The target was a DUF892 family protein from Streptomyces.

Target sequence: MDQGLTNLARCALIRRFDAIELDQGLLRQDDDPTRLDTAELSSLVDDFERIGEPGQALRAQRLHTALQEAACDRVSARLTQARLEREAGLLPSADRTLAALRDTLAEPGDDSLGFWRGTSLGRYIAEEHFELALALADAGSAEKARAVLGAAEAIRGELAQAPARGVRELAERAAGRVRGLS

Starting binder sequence: SKKLKRKVRQIFANLKHDVKHEIRETRKEGGGSPEAAKEVAKLKKLLKKLNKLDKKILKKIDKIFKN

Backbone model:
């Protein structure tokens, strides 16, 4: 039952579209919402963030994520989605989004370790998990903070290259904050 | 060919995410300046080119293997 978020996003979108159409006279002849490609959605997410509309950015990113088919694209899209959810204070949503990301990493049939373990994606995945652990700890959600921290450390341990100083420092900060909750 | 296409998708997913990350960092560093806006526009154009190239390469792989 996702009607609440969809209805709120629809109302805001309708108001925004009406204003844009009136101001620009924007008539996309033969435009079909099903033709919107994912590159345009990524640009829209950035545009909404730039103009201070993080709720709209998140709505657009959720649609972008839903349209991804390949595992690597689903991971990349969920990473951005979890960040937007965390920054909006929607920590349970960010937790679920990262859990789905981890399920995708665990899917059988792809034995290429270069997909994420040896690339910048692996670092981004670890960093977002540490950031979520910090946010959960700051919110007082000790059990979830510990679980996410454990997942972050497991991911960091799988990276093909030694963790960058920034990841290590972020990990130390997250671990210290989570320990402070005991 | 399926293995090759998978590797291509993996490379492009990483490259696209790096570009998206750079767009975000450029906005944070530039604080809305005209210089940062120009750089972000260049990066957005690059992202569009990466999406087109990704699809073009995947189509060429399909054509070569005819499967």
């Amino acid at each position: 039952m996702d009607q609440g978020l969809t209805n709120l996003a629809r109302c805001a979108l309708i108001r925004r579209f009406d204003a844009i159409e009136l101001d620009q006279g924007l008539l996309r002849q033969d435009d079909d919402p099903t033709r919107l490609d994912t590159a345009e959605l990524s640009s829209l997410v950035d545009d909404f963030e730039r103009i201070g509309e993080p709720g709209q950015a998140l709505r657009a990113q959720r649609l972008h994520t839903a349209l991804q088919e390949a595992a690597c694209d689903r991971v990349s899209a969920r990473l951005t989605q979890a960040r937007l959810e965390r920054e909006a204070g929607l920590l349970p949503s960010a937790d679920r989004t990262l859990a789905a990301l981890r399920d995708t990493l665990a899917e059988p049939g792809d034995d290429s370790l270069g997909f994420w373990r040896g690339t910048s994606l692996g670092r981004y995945i670890a960093e977002e998990h540490f950031e979520l652990a910090l946010a959960l700890a700051d919110a007082g959600s000790a059990e979830k903070a510990r679980a996410v921290l454990g997942a972050a450390e497991a991911i960091r341990g799988e990276l093909a290259q030694a963790p960058a100083r920034g990841v290590r420092e972020l990990a130390e900060r997250a671990a210290g904050r989570v320990r402070g909750l005991s | 060919s399926k293995k090759l296409k998978r590797k291509v998708r993996q490379i492009f997913a990483n490259l696209k995410h790096d570009v998206k990350h750079e767009i975000r960092e450029t906005r944070k560093e530039g604080g809305g300046s005209p210089e940062a806006a120009k750089e972000v526009a260049k990066l957005k154009k690059l992202l569009k080119k990466l999406n087109k190239l990704d699809k073009k390469i995947l189509k060429k792989i399909d054509k070569i293997f005819k499967n």

All structures and outcomes here were computed, so each verdict reflects a prediction about the interface and not a laboratory measurement.

The first variant, N14H/K44N, had a far lower predicted affinity than the starting binder, which served as the parent sequence. Binder N14 had hydrogen-bonded to target T119, S120 and the backbone of L121, while binder K44 had formed salt bridges with target D46 and D47. The variant could not be placed reliably on the target. Histidine may have been too bulky, and asparagine lacked the lysine's charge, but the two effects could not be separated.

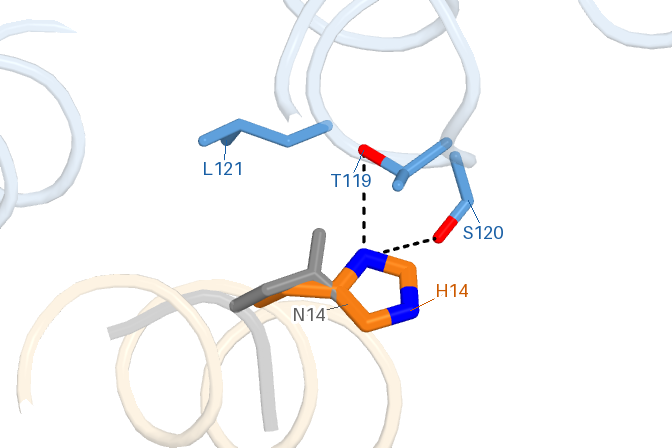
Binder mutation N14H beside target T119, S120 and L121, with the old side chain gray, the new one orange and target residues blue. Throughout, dashed lines are the polar contacts of just the one model drawn; the text goes by what most predictions agree on, which may be fewer bonds.

With D18S/K55S, predicted affinity fell sharply. Binder D18 had made hydrogen bonds to target S120 and Y124, whereas binder K55 had only grazed target D37. No dependable complex emerged. The shorter, neutral serine may have failed to replace the aspartate's bonds, though neither mutation was tested alone.

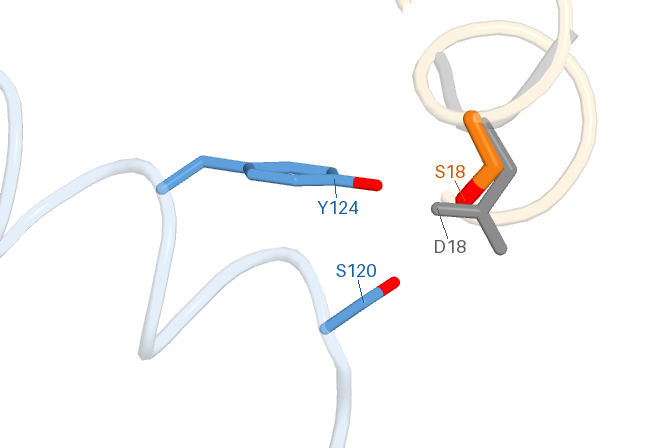
D18S overlaid on the parent's pose, with target S120 and Y124.

I23L was expected to hurt binding badly. Binder I23 had made only marginal contact with target D46, and the leucine variant had no convincing binding mode. The two side chains differ only in where they branch, and the contacts did not explain so large a loss.

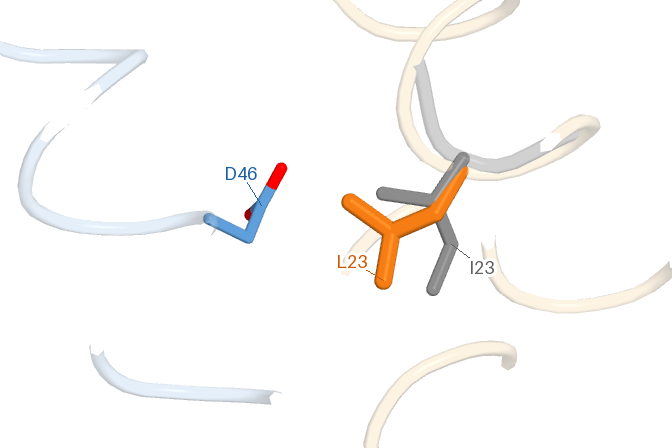
I23L near target D46.

Predicted affinity was also much lower for H17S/R24H. Binder H17 had hydrogen-bonded to target S76 and packed against S76, L79, L121 and Y124. Binder R24 had lain against target R83, despite their like charges, and formed a salt bridge with target E87. With both replaced, the binder's placement became uncertain, and either mutation could have been responsible.

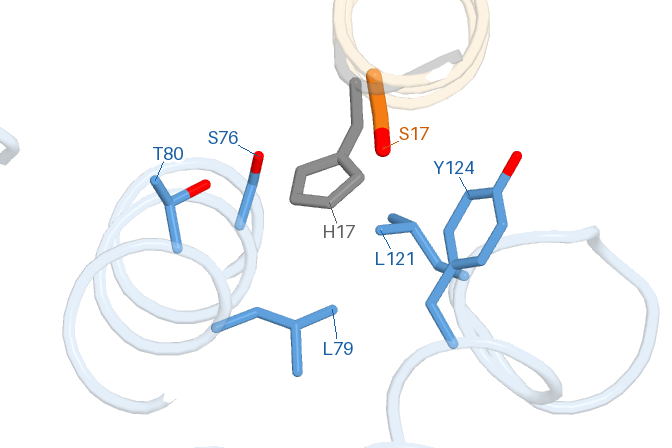
H17S from the double mutant, overlaid on the parent's pose, with target S76, L79, T80, L121 and Y124.

H17S alone lowered predicted affinity steeply, so this mutation was enough for a large loss. No reliable arrangement was found for the complex. Serine can form hydrogen bonds, but it was probably too small to cover the target leucines and tyrosine that the histidine ring had reached.

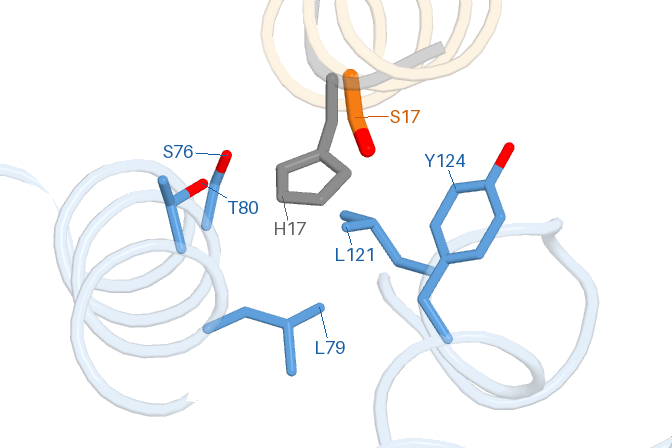
The single mutation H17S on the parent's pose, with target S76, L79, T80, L121 and Y124.

For R24N, predicted affinity fell a long way, and the binder's position was again unresolved. Asparagine is short and neutral, so it probably could not reproduce the arginine's packing against target R83, and it had no charge to pair with target E87.

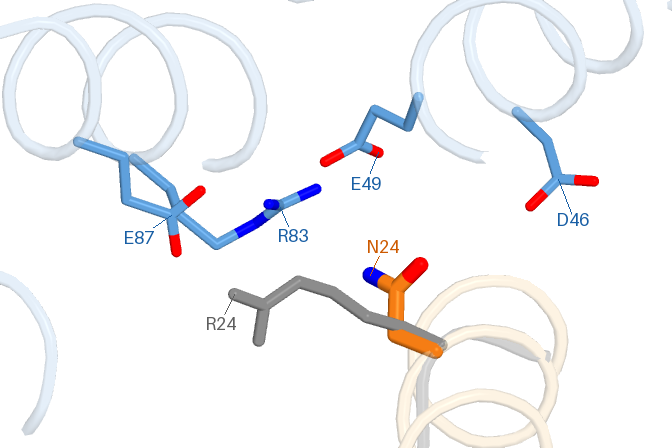
R24N superimposed on the parent's pose, with target D46, E49, R83 and E87.

H17Q was expected to hurt severely as well, and gave no trustworthy complex. Glutamine offers roughly the reach and hydrogen bonding of histidine, but with a flexible polar amide in place of the ring. Its failure suggested that packing against target L79, L121 and Y124 mattered more than polar contact.

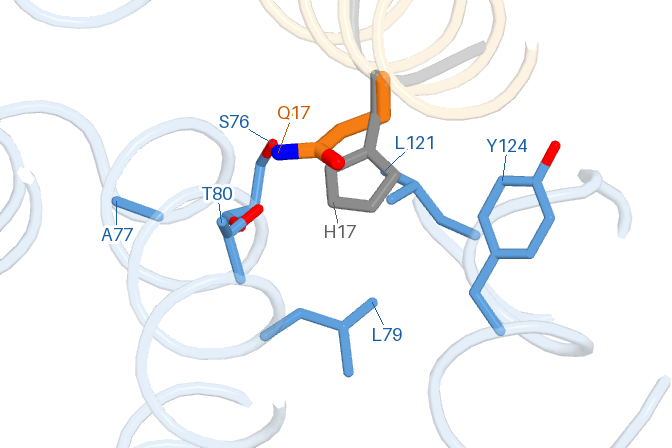
H17Q placed on the parent's pose, with target S76, A77, L79, T80, L121 and Y124.

With A13V, predicted affinity rose, and the variant became the parent sequence. Binder A13 had rested against target C72, and valine kept that contact with a larger nonpolar surface, plausibly making a snugger fit. Elsewhere, binder N14 gained packing against target T119, while binder K44 stopped packing against target D46 but kept its salt bridge.

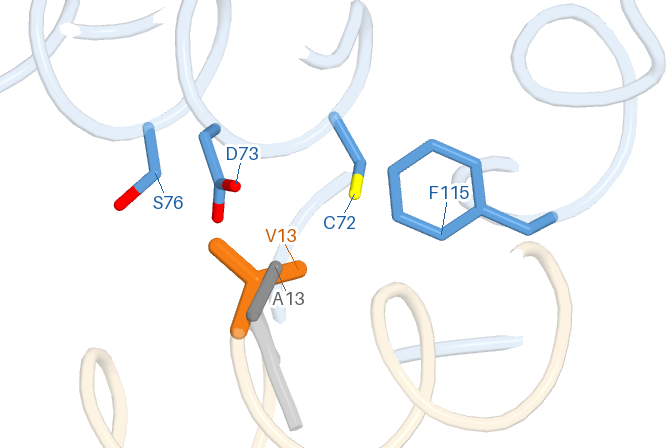
A13V among target C72, D73, S76 and F115.

H17Y raised predicted affinity and was carried forward alongside A13V. Tyrosine gave up the histidine's contacts with target S76, including the hydrogen bond, but still packed against L79, L121 and Y124. Its larger aromatic ring probably suited this mostly hydrophobic patch better. Binder V13 also gained contact with target D73, and binder R24 lost a salt bridge that it had made with target E49 in the parent.

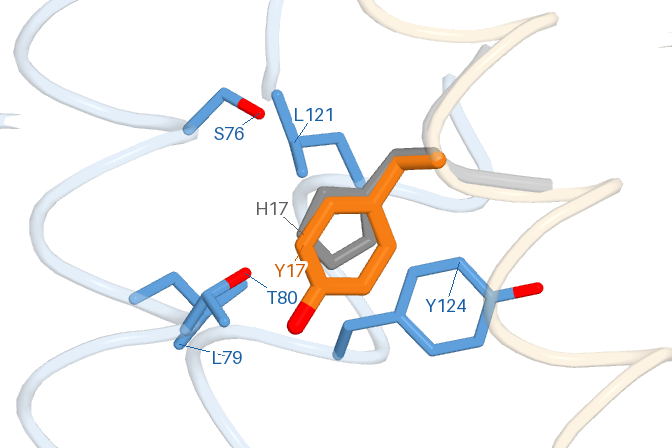
H17Y with target S76, L79, T80, L121 and Y124.

K44I had a lower predicted affinity than the A13V/H17Y parent sequence. From the binder's second helix, K44 had paired with target D46 and D47, whereas isoleucine made no consistent contact. Attraction to the two aspartates apparently outweighed any repulsion between the lysine and nearby target R50.

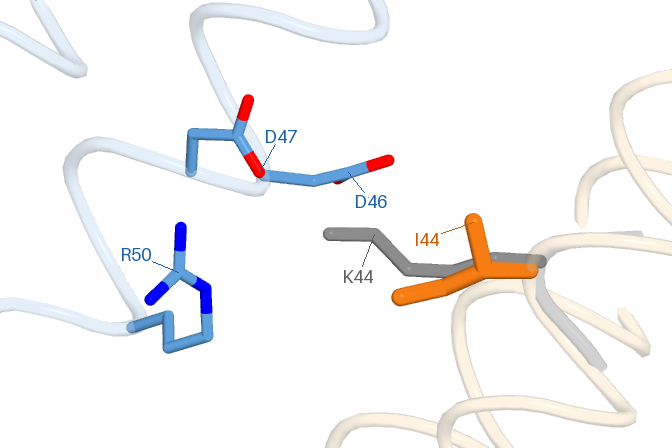
K44I opposite target D46, D47 and R50.

R6K/V13K brought a steep fall in predicted affinity. Binder R6 had merely brushed target D111, while binder V13 had sat against target C72 and D73. The variant had no well-defined placement. Since R6K conserved charge at a peripheral site, the likelier cause was a long, charged lysine in the space valine had occupied, although this was not isolated.

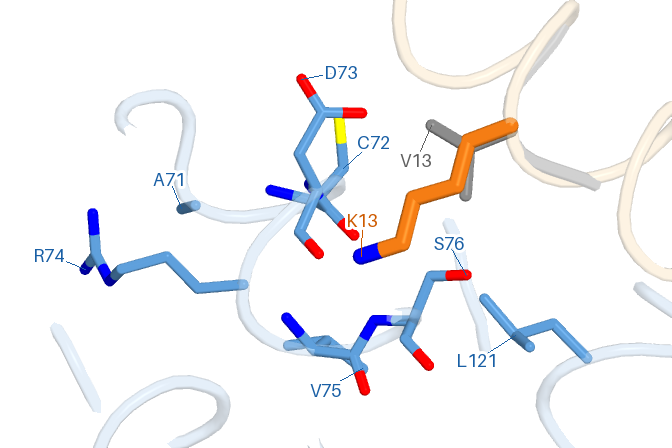
V13K overlaid on the parent's pose, with target A71, C72, D73, R74, V75, S76 and L121.

N14A left predicted affinity essentially unchanged and was not kept. The binder's asparagine had hydrogen-bonded to target S120 and the L121 backbone, and alanine instead packed against target T119. Interface hydrogen bonds replace bonds to water, so their net value can be small, as it may have been here. This also made lost hydrogen bonds a less likely explanation for the N14H/K44N result.

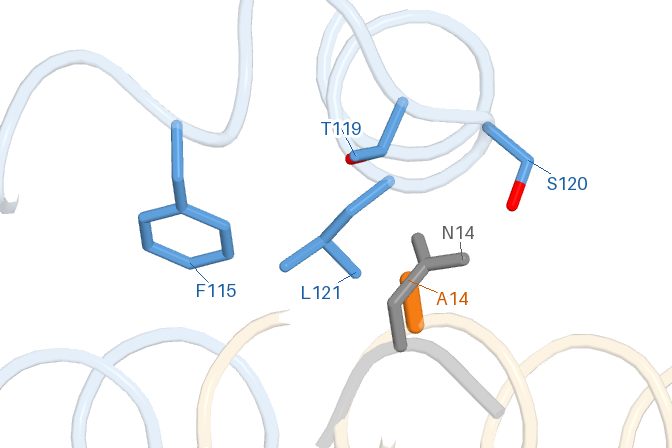
N14A beside target F115, T119, S120 and L121.

K20D was expected to hurt binding. Binder K20 had donated a hydrogen bond to target S42, and the shorter aspartate found no lasting partner. Besides losing reach, the mutation introduced a negative charge facing an acidic stretch of the target, which may have added to the cost.

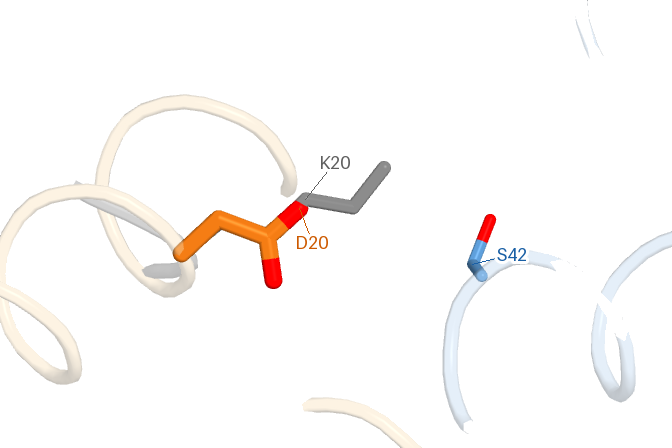
K20D near target S42.

For R6Q/R24T, predicted affinity was far lower. Binder Q6 made more contact than the arginine had, packing against target D110 and hydrogen-bonding to D111, and binder K28 gained a salt bridge with target E87. Binder T24, however, scarcely reached target R83, against which R24 had packed. Together with R24N, this pointed to shortening at position 24 as the probable cause, though a contribution from R6Q could not be excluded.

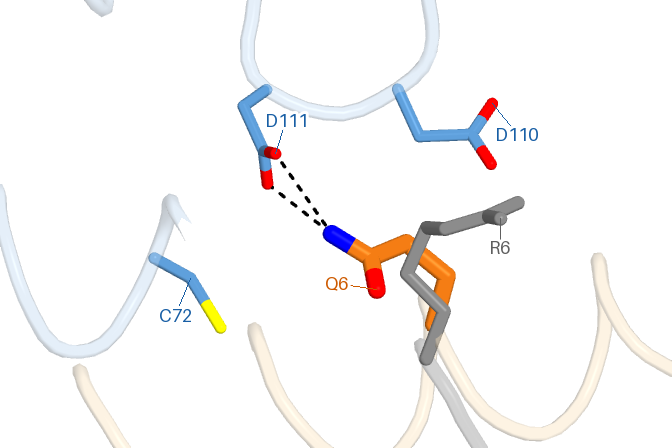
R6Q with target C72, D110 and D111.

Predicted affinity fell with R27Q. Glutamine preserved the packing against target R50 and removed a like-charge pairing, but it lost the arginine's salt bridge to target D46. Binder K44 lost its own bridge to D46 too. As at position 44, pairing with the acid seemed to be worth the proximity to R50.

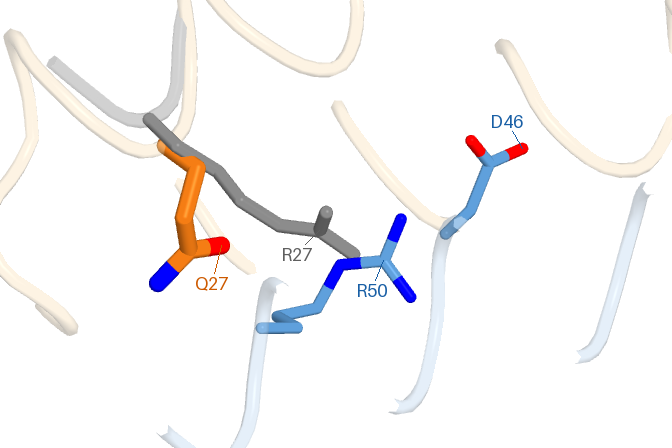
R27Q next to target D46 and R50.

Y17M made little difference to predicted affinity, and the parent sequence kept its tyrosine. Where binder Y17 had contacted target L79, L121 and Y124, methionine lay against S76 and Y124. A ring therefore appeared unnecessary. Given the serine and glutamine results, the position seemed to favor a sizeable side chain with a good packing surface.

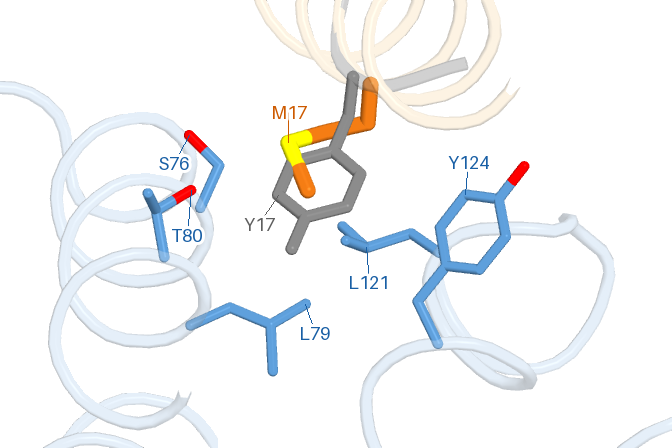
Y17M among target S76, L79, T80, L121 and Y124.

R6T/K66G was expected to help binding, and both mutations were kept. Binder T6, like the arginine before it, only skimmed target D111. Position 66, in a loop at the binder's end, had no persistent target contact as either lysine or glycine, and binder V13 lost its packing against target D73. These contacts did not account for the gain, and neither mutation could be credited alone.

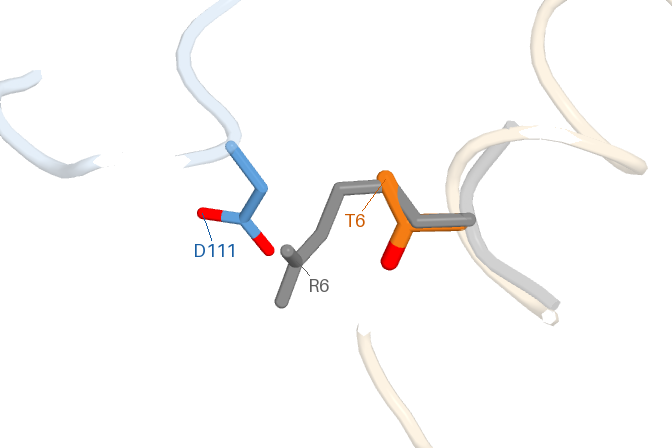
R6T near target D111.

The best design overall carried R6T/A13V/H17Y/K66G, with a confidently modelled interface and a far higher predicted affinity than the starting binder.

Final binder sequence: SKKLKTKVRQIFVNLKYDVKHEIRETRKEGGGSPEAAKEVAKLKKLLKKLNKLDKKILKKIDKIFGN

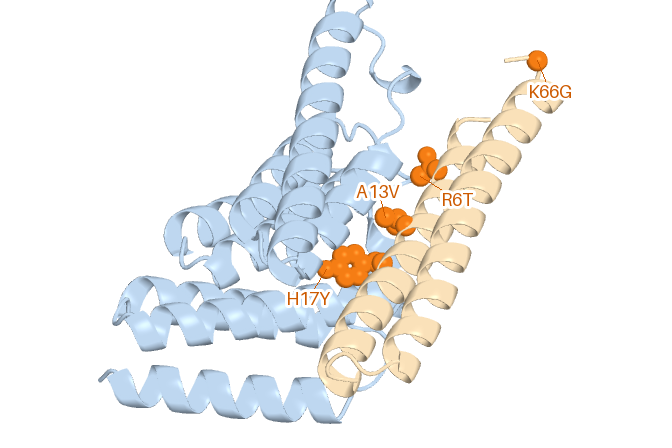
The final complex, with the target pale blue, the binder pale orange and the side chains that differ from the start as orange spheres.

Taken together, the predictions favored an interface carried mainly by the binder's first helix. Binder Q10 and V13 covered target C72 and F115, with the compact, nonpolar valine preferred to alanine. Binder position 17 called for a large packing side chain, tyrosine or methionine, against target Y124 and its neighbors. Binder H21 also leaned on Y124, and binder D18 hydrogen-bonded to target S120 and Y124, although neither was varied alone. Binder position 14 accepted either asparagine or alanine.

The predictions also favored long, positively charged binder side chains: K20 reaching target S42, R24 lying along target R83, R27 pairing with target D46, and K44 on the second helix pairing with target D46 and D47. Binder K55 added a salt bridge to target D37 in the final model. The changes they disfavored were serine or glutamine at binder position 17, aspartate at 20, leucine at 23, shorter side chains at 24, and loss of the positive charge at 27 or 44. Lysine at 13, histidine at 14 and serine at 18 were also suspect, but only on the evidence of double mutants.